Fitting a nanobody to a TipAS domain

The site is a mostly helical surface where acidic side chains lie among leucines, aromatic rings and a few arginines. A binder has to cover the nonpolar parts while leaving the charged groups either a partner or access to water. The target is the TipAS antibiotic-recognition domain-containing protein of Streptococcus hyointestinalis, and the binder is a nanobody of 117 residues. All structures and binding changes here are a model's predictions, with no experiment behind them.

Target sequence: MLSYTKEEVLAFQKEAKEKWGDTEAYQDFAKRTQEELPSAVDDLRLLFASFGRMQDLPADTEEVQAQVKALKDYISEHFYECTDDILKGLGELYVTDQRFTDFIDQSGGRGTANYVNKAIAIYVK

Starting nanobody: QVQLQESGGGLVQPGGSLRLSCAASGSTDSIARIGWYRQAPGKQRELVAAILRDGTTLYADSVKGRFTISRDNAKNTVYLQMNSLKPEDTAVYYCTAGLLRKLSQYWGQGTQVTVSS

The predicted pose of the binder on its target:
Amino acid sequence: MLSYTKEEVLAFQKEAKEKWGDTEAYQDFAKRTQEELPSAVDDLRLLFASFGRMQDLPADTEEVQAQVKALKDYISEHFYECTDDILKGLGELYVTDQRFTDFIDQSGGRGTANYVNKAIAIYVK
Amino acid sequence: QVQLQESGGGLVQPGGSLRLSCAASGSTDSIARIGWYRQAPGKQRELVAAILRDGTTLYADSVKGRFTISRDNAKNTVYLQMNSLKPEDTAVYYCTAGLLRKLSQYWGQGTQVTVSS
Repeated sequence: MLSYTKEEVLAFQKEAKEKWGDTEAYQDFAKRTQEELPSAVDDLRLLFASFGRMQDLPADTEEVQAQVKALKDYISEHFYECTDDILKGLGELYVTDQRFTDFIDQSGGRGTANYVNKAIAIYVK
Repeated sequence: QVQLQESGGGLVQPGGSLRLSCAASGSTDSIARIGWYRQAPGKQRELVAAILRDGTTLYADSVKGRFTISRDNAKNTVYLQMNSLKPEDTAVYYCTAGLLRKLSQYWGQGTQVTVSS
């Protein structure tokens, strides 16, 4: 099981800021996770593990789309207001930033980040 | 200001079943999710199951298919049905509650589950 120190979390936030630092979503995320990120990591790990178990379903199925809503609602309830535009941007980030890709694929297995992005793209159409 | 009370732990043989309960009291309207962690001696704590505000359930791969989390809103109680128990499931199980707009979790005192022949 991966475990993150406070220093590793702060370094990750710094690097994410360099990539996404202009967005309101990143600003809200950084404020809320600075002191509490380790607890949310476990929840997100299981959310992405659920996507990993669904990879042999078409991404447009009701079960997969319900899981996208669960992810969106989790982010809104625990991090920041997650609009459809923000969710779309997060899905793209999951496949363009190797650190997010690695976390998600460690959580749900190979290909999970790509699958989540596909499912999000369908959800936000 | 949430209080969590676990119950239902105990000793059981491999292959057996137990049902854990987590009764929540206090400011329960602020709860966004309830979950179960476990910690075996010498190991790190592990989230094994959670139920989100909308009823979505989450499971660790190690328990998926054997454990079922459910909620009774009338009793403010969350259950963890644990079937097909293995010695590897031996741990202290902690009920946890995540509050709206918080990333950290409130914790119960824990209940021991021992799976041994």

Residues are numbered sequentially along each chain, not by an antibody scheme. Each variant changes the nanobody and is compared with the reference, the best design up to that point.

Problem: What happens when Gln105 in CDR3 changes to Tyr?

Solution: The variant ranks better and becomes the reference. Glutamine only grazes the target's Ser39 and Asp43, whereas tyrosine rests against Ser39 and hydrogen-bonds to Asp43. A ring tipped with a hydroxyl plausibly suits a spot that offers both a surface and a carboxylate. Elsewhere, the binder's Leu52 gains contact with the target's Tyr74.

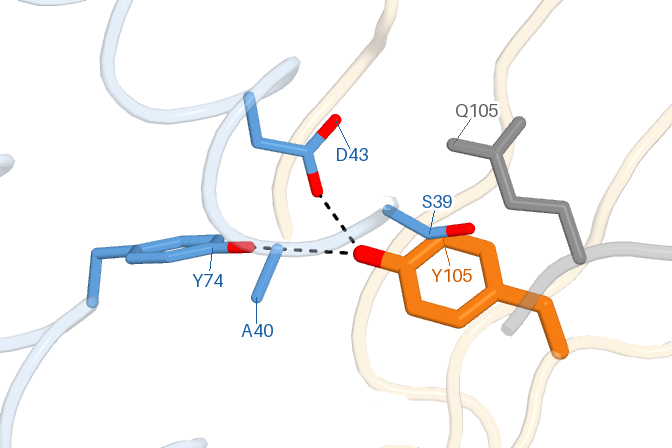
Gln105 to Tyr near Ser39, Asp43 and Tyr74, with the old side chain gray, the new one orange and target residues blue. Each close-up shows one of several predicted models, with close polar atoms joined by dashes; the description keeps to bonds found in a majority of the models.

Problem: How does CDR3 respond to Arg101 to Gly, Lys102 to Gly and Ser104 to Asn together?

Solution: The set is computed to be strongly unfavorable and is dropped. In the reference, Arg101 makes a backbone hydrogen bond with the target's Glu77, Lys102 brushes Arg32 and His78, and Ser104 hydrogen-bonds to Glu36. The variant has no reliable pose. Adjacent glycines may loosen the loop too much, but no single change can be blamed.

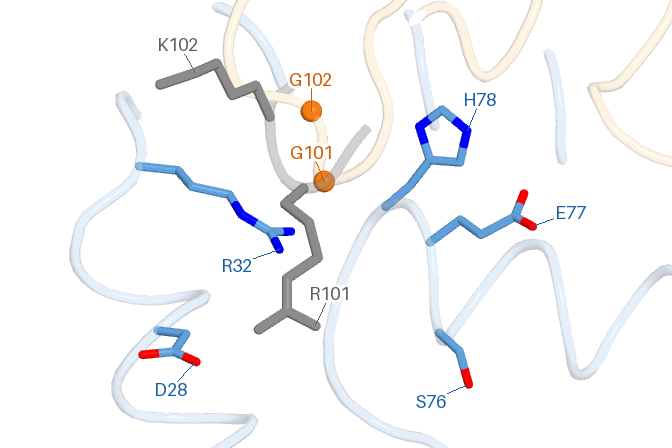
Arg101 to Gly and Lys102 to Gly, overlaid on the earlier pose near target Arg32, Glu77 and His78.

Problem: What does Ser104 to Asn do by itself?

Solution: The ranking is essentially unchanged, so serine stays. Serine touches and hydrogen-bonds to the target's Glu36, while asparagine does both with Arg32 instead. One polar partnership seems to stand in for another.

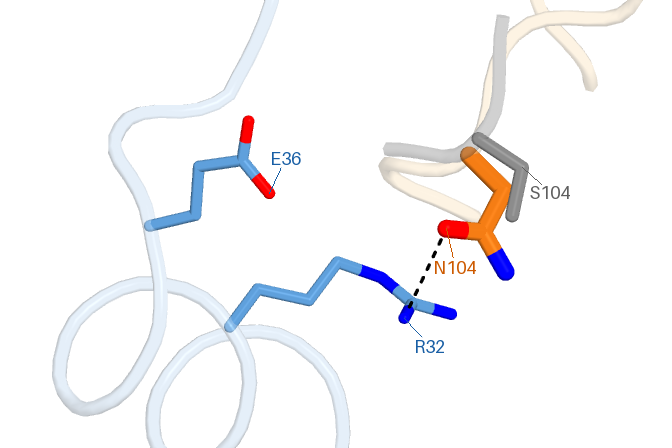
Ser104 to Asn beside target Arg32 and Glu36.

Problem: What follows from changing Leu103 in CDR3 to Glu?

Solution: This variant ranks worse and is set aside. Leucine lies against the target's Arg32, Glu36, Leu37 and His78, with a backbone hydrogen bond to Glu36. Glutamate holds no lasting contact, probably because a carboxylate is costly to bury beside Glu36. New contacts from the binder's Leu58 to Asp43 and from Arg101 to the Ser76 backbone do not make up the loss.

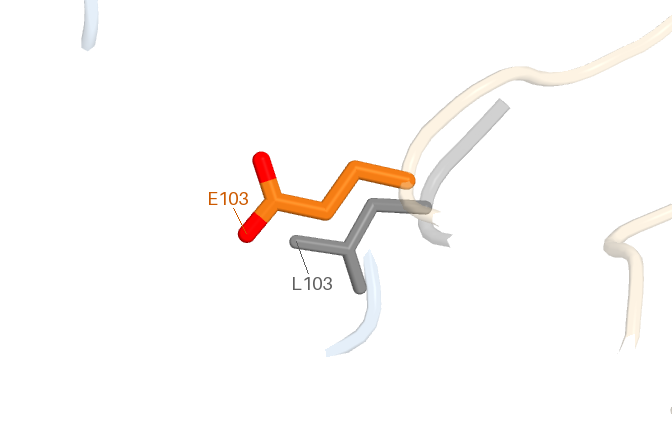
Leu103 to Glu, with the old binder overlaid on the new pose and no target residue near enough to draw.

Problem: What comes of combining Ile34 to Ser in CDR1, Thr57 to Pro in CDR2 and Ser104 to Asn in CDR3?

Solution: The combination is computed to be favorable, and all three changes enter the reference. Positions 34 and 57 have no steady target contact before or after. Asn104 still touches the target's Glu36 but lacks serine's hydrogen bonds, and the binder's Arg101 gains one to the backbone of the target's Ser76. These contacts do not readily explain the gain. Since Asn104 alone was neutral, an indirect effect on loop shape is possible, though no change can be singled out.

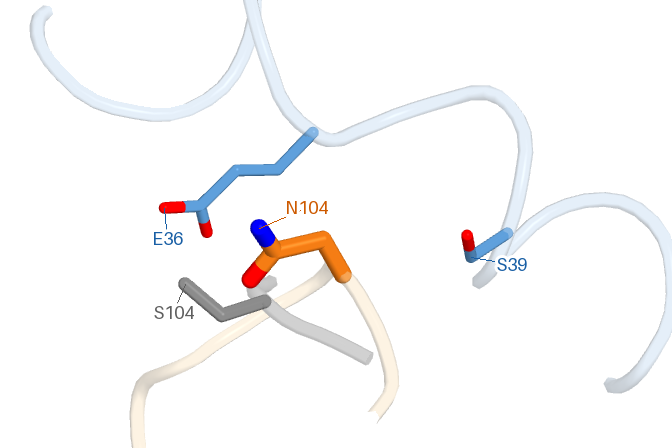
Ser104 to Asn near target Glu36 and Ser39.

Problem: How does Leu58 to Arg, in CDR2, fare?

Solution: It ranks far worse and is discarded. Leucine sits on the target's Leu46 and Leu47, and with arginine no dependable pose is found. The likely cause is a charged group forced onto a hydrophobic patch.

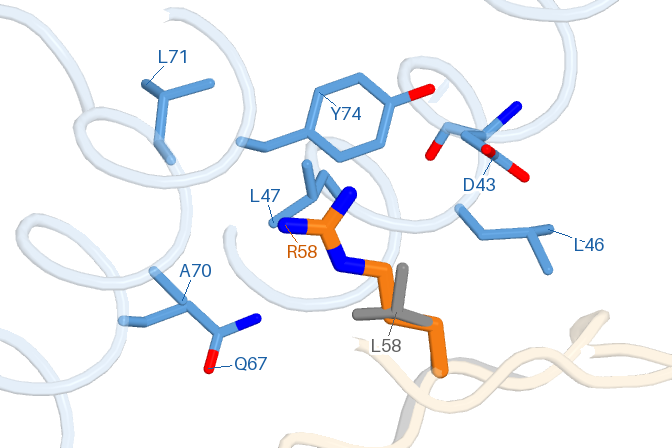
Leu58 to Arg, overlaid on the earlier pose near target Leu46 and Leu47.

Problem: What if CDR2 takes Leu52 to Phe, Leu58 to Asp and Tyr59 to Gln at once?

Solution: The result is computed to be highly unfavorable, and the reference stands. The original residues respectively meet the target's Tyr74, cover Leu46 and Leu47, and skim Leu46 and Arg53. The variant cannot be placed with confidence. Another charge at position 58 is a reasonable suspect, but the other changes may contribute.

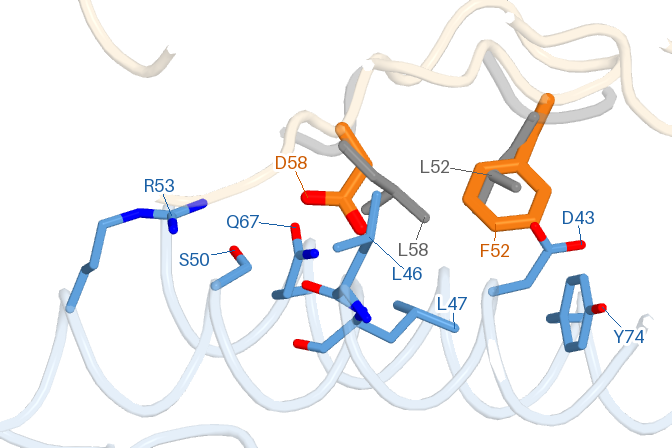
Leu52 to Phe and Leu58 to Asp, overlaid on the earlier pose near target Leu46, Leu47 and Tyr74.

Problem: Does changing the binder's Arg53, in CDR2, to Lys matter?

Solution: The variant ranks about level, and arginine is retained. Both side chains lie against the target's Glu77. Each is long and positively charged, which may be why they are interchangeable here.

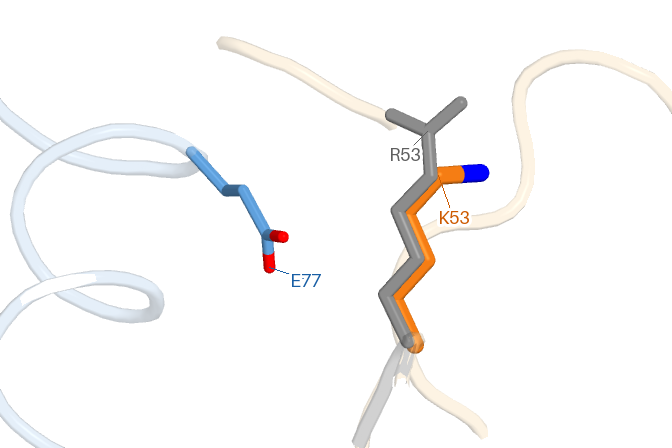
Binder Arg53 to Lys beside target Glu77.

Problem: What is the effect of Thr56 to Lys in CDR2?

Solution: The change is computed to be unfavorable and is not kept. Threonine lightly touches the target's Gln67 and Ala70, while lysine presses on both and hydrogen-bonds to Gln67. The added contact does not explain the result, though confining a flexible, charged side chain may cost more than it returns.

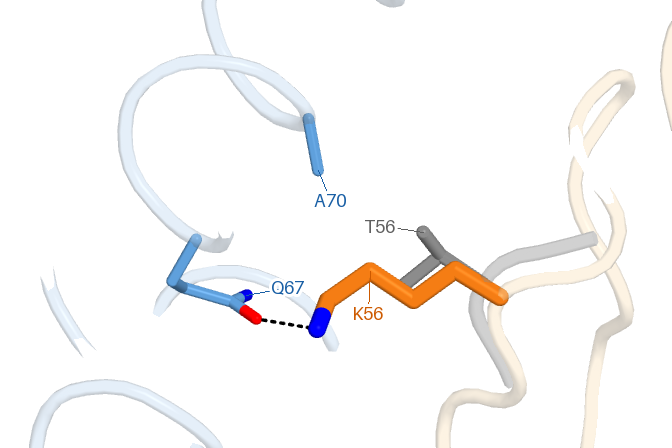
Thr56 to Lys near target Gln67 and Ala70.

Problem: Where do Lys102 to Gly, Asn104 to Gly and Tyr105 to Ser leave CDR3?

Solution: The ranking hardly moves, and none of them is adopted. Position 102 trades faint contact with the target's Glu36 and His78 for faint contact with Arg32, and position 104 loosens against Glu36. Ser105 loses tyrosine's hold on Ser39 and Asp43, and the binder's Leu103 leaves Phe79. These losses do not account for a level result, which cautions against treating Tyr105 as indispensable.

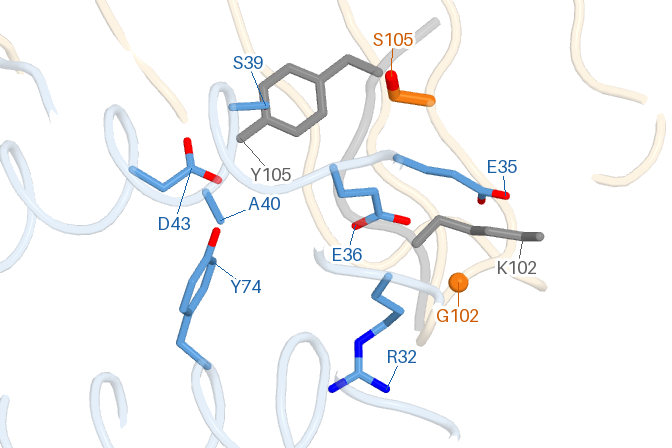
Tyr105 to Ser and Lys102 to Gly near target Arg32, Glu36, Ser39 and Asp43.

Problem: How does the design respond to Tyr59 to Asn in CDR2?

Solution: It ranks worse, so tyrosine remains. Either residue only skims the target's Leu46 and Arg53, leaving the contacts no explanation to offer. The ring may help support the binder's own structure.

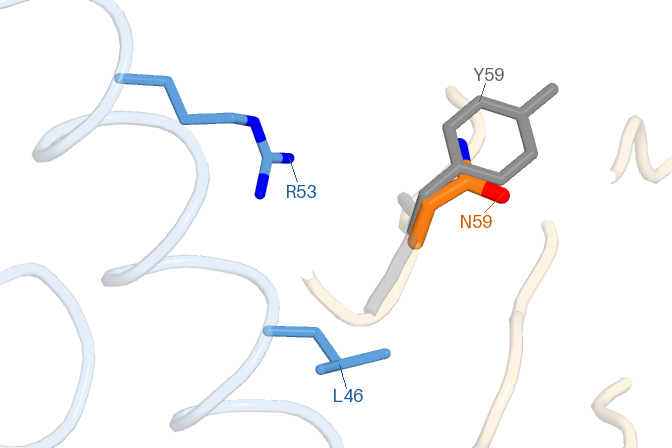
Tyr59 to Asn near target Leu46 and Arg53.

Problem: What happens with Leu103 to Tyr in CDR3?

Solution: The change is computed to be roughly neutral, and leucine stays. In the current reference it nestles among the target's Thr33, Glu36, His78 and Phe79, while tyrosine lies against Lys31, Arg32 and Glu36. Hydrogen bonds from the binder's residues 101, 103 and 105 are lost. Unlike glutamate, the uncharged ring finds another surface, which perhaps compensates.

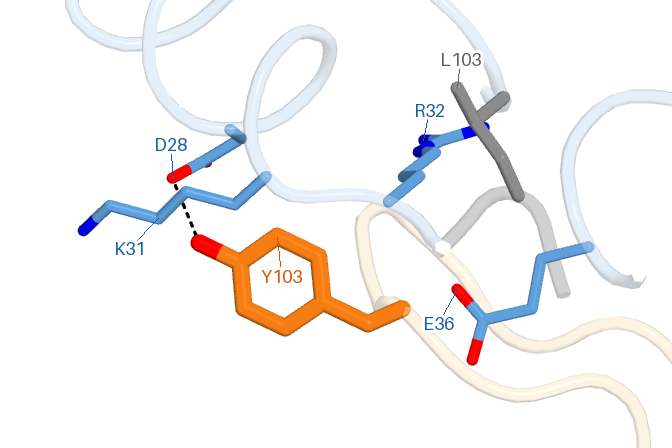
Leu103 to Tyr near target Lys31, Arg32 and Glu36, with the old binder overlaid on the new pose.

Problem: And Leu58 to Glu, in CDR2?

Solution: The variant ranks much worse and is rejected. Leucine's packing on the target's Leu46 and Leu47 gives way to a complex with no credible pose. Both signs of charge have now fared badly here, suggesting that the patch needs a nonpolar partner.

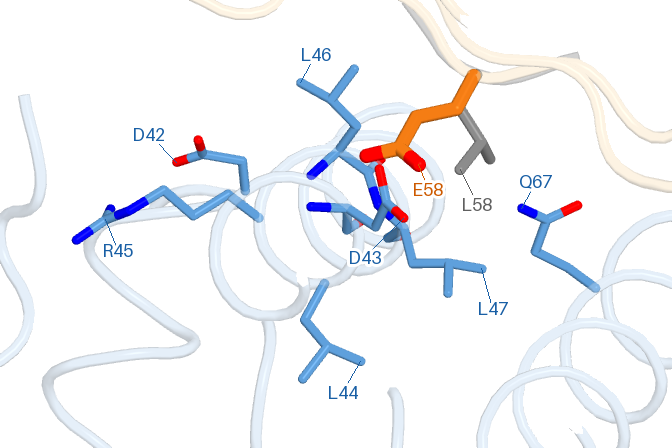
Leu58 to Glu, overlaid on the earlier pose near target Asp43, Leu46 and Leu47.

Problem: What does Ala50 to Pro do at the start of CDR2?

Solution: It is computed to be unfavorable, and alanine is kept. Alanine just reaches the target's Asp43, whereas proline packs against Asp43 and Leu46. However, the binder's Arg101 loses its hydrogen bond to the target's Ser76. Proline restricts the backbone and lacks an amide hydrogen, so it may distort this strand.

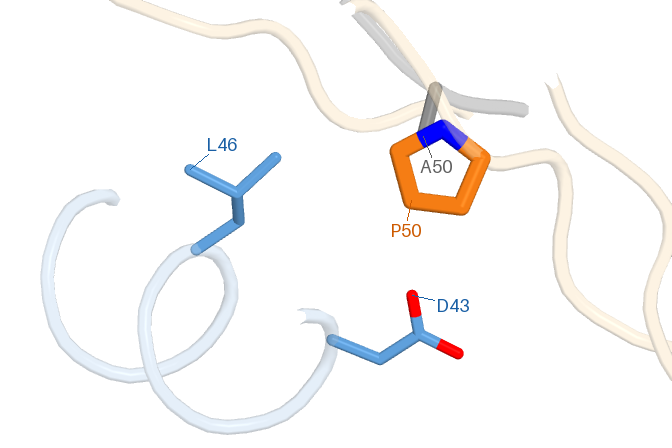
Ala50 to Pro near target Asp43 and Leu46.

Problem: How does Leu100 to Ile, in CDR3, compare?

Solution: There is no clear difference in rank, and the reference holds. Leucine leans on the target's Glu77, and isoleucine touches it more lightly. The exact branching of this side chain seems to matter little.

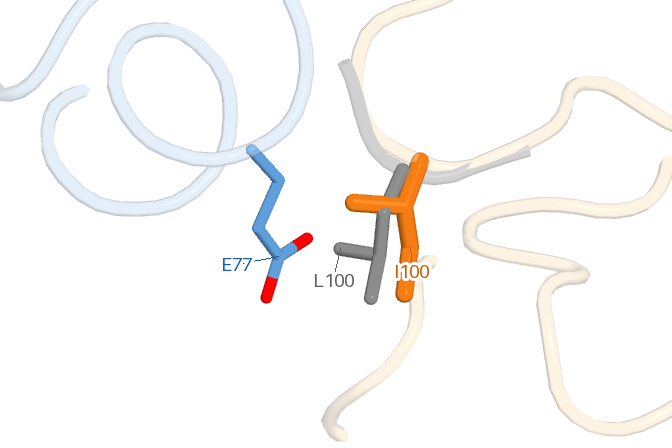
Leu100 to Ile beside target Glu77.

Problem: What results from Leu52 to Phe in CDR2 with Leu99 to Ile and Leu103 to Ile in CDR3?

Solution: This variant ranks far worse and goes no further. In the reference, Leu52 meets the target's Tyr74, Leu99 grazes His78, and Leu103 fits among Thr33, Glu36, His78 and Phe79. No trustworthy pose survives. All the replacements are hydrophobic, so shape is the likelier trouble, though the position responsible is unknown.

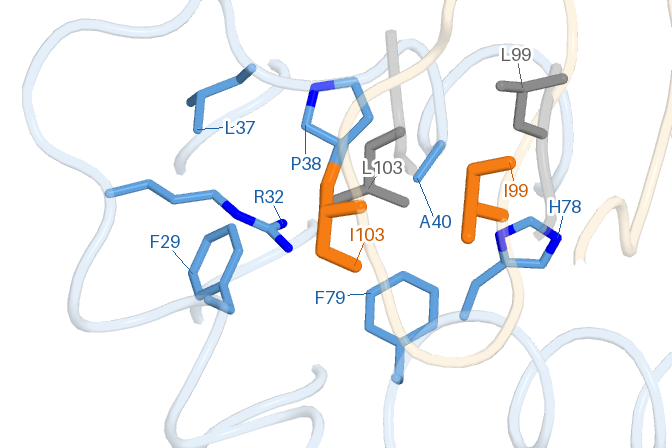
Leu103 to Ile and Leu99 to Ile near target Leu37, His78 and Phe79.

Problem: What about Ala50 to Arg and Leu52 to Trp in CDR2, together with Leu100 to Arg in CDR3?

Solution: The set is computed to be very unfavorable and is left behind. The original residues lie by the target's Asp43, Tyr74 and Glu77, respectively, and the variant yields no convincing pose. Arginines might seem apt beside acids, but every change adds bulk, and crowding could outweigh attraction.

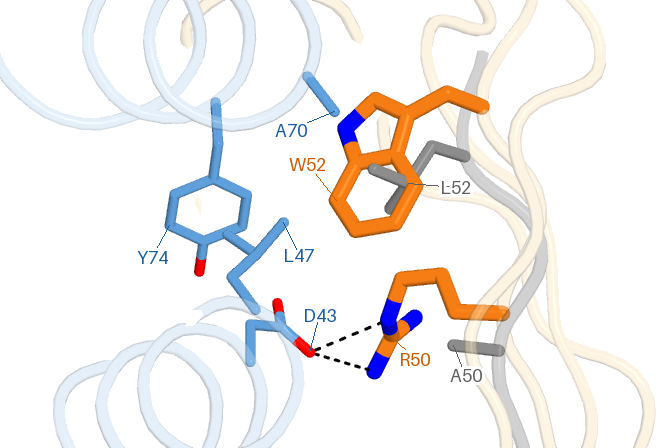
Leu52 to Trp and Ala50 to Arg near target Asp43, Leu47 and Tyr74.

Problem: What does Arg101 to Gly, in CDR3, do alone?

Solution: It ranks better and becomes the reference. Glycine preserves the backbone hydrogen bonds with the target's Arg32 and Glu77. It gives up a bond to Ser76 but also removes a positive charge close to Arg32, and relief of that repulsion probably explains the gain. The earlier poor result with Gly101 therefore seems to depend on the accompanying changes or the different background.

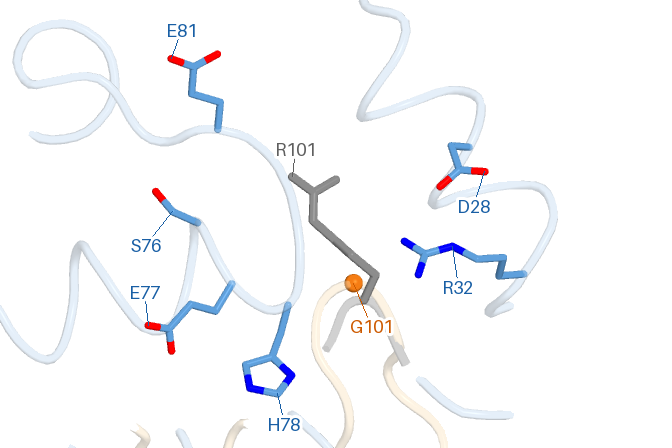
Arg101 to Gly near target Arg32, Ser76 and Glu77.

This last reference is the best design overall. It carries Ile34 to Ser, Thr57 to Pro, Arg101 to Gly, Ser104 to Asn and Gln105 to Tyr, ranks far better than the start, and has a confidently predicted interface.

Final nanobody: QVQLQESGGGLVQPGGSLRLSCAASGSTDSIARSGWYRQAPGKQRELVAAILRDGTPLYADSVKGRFTISRDNAKNTVYLQMNSLKPEDTAVYYCTAGLLGKLNYYWGQGTQVTVSS

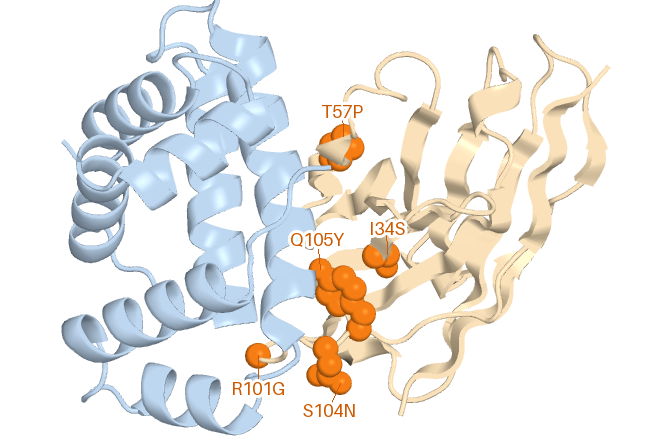
The whole final complex, with the target pale blue, the binder pale orange and side chains that differ from the start as orange spheres.

The predictions favor nonpolar contact at the core: binder Leu58 over the target's Leu46 and Leu47, and an uncharged side chain such as leucine at 103, among the target's Phe29, Leu37, His78 and Phe79. Leucine is also the safer choice at 52, against the target's Tyr74, although aromatic replacements appear only alongside other changes.

Polar pairings surround this core. Binder Arg33 and Tyr105 engage the target's Asp43, framework Tyr37 hydrogen-bonds to Asp42, and framework Asp61 forms a salt bridge with the target's Arg53. Of these binder residues, only position 105 is varied. Glycine is favored at 101, where the backbone does the bonding, while conservative swaps are tolerated at binder positions 53 and 100.

The predictions count against charge at 58, glutamate at 103, a positive side chain at 101 beside the target's Arg32, proline at 50, lysine at 56 and asparagine at 59. They favor matching each side chain to its patch over simply adding contacts.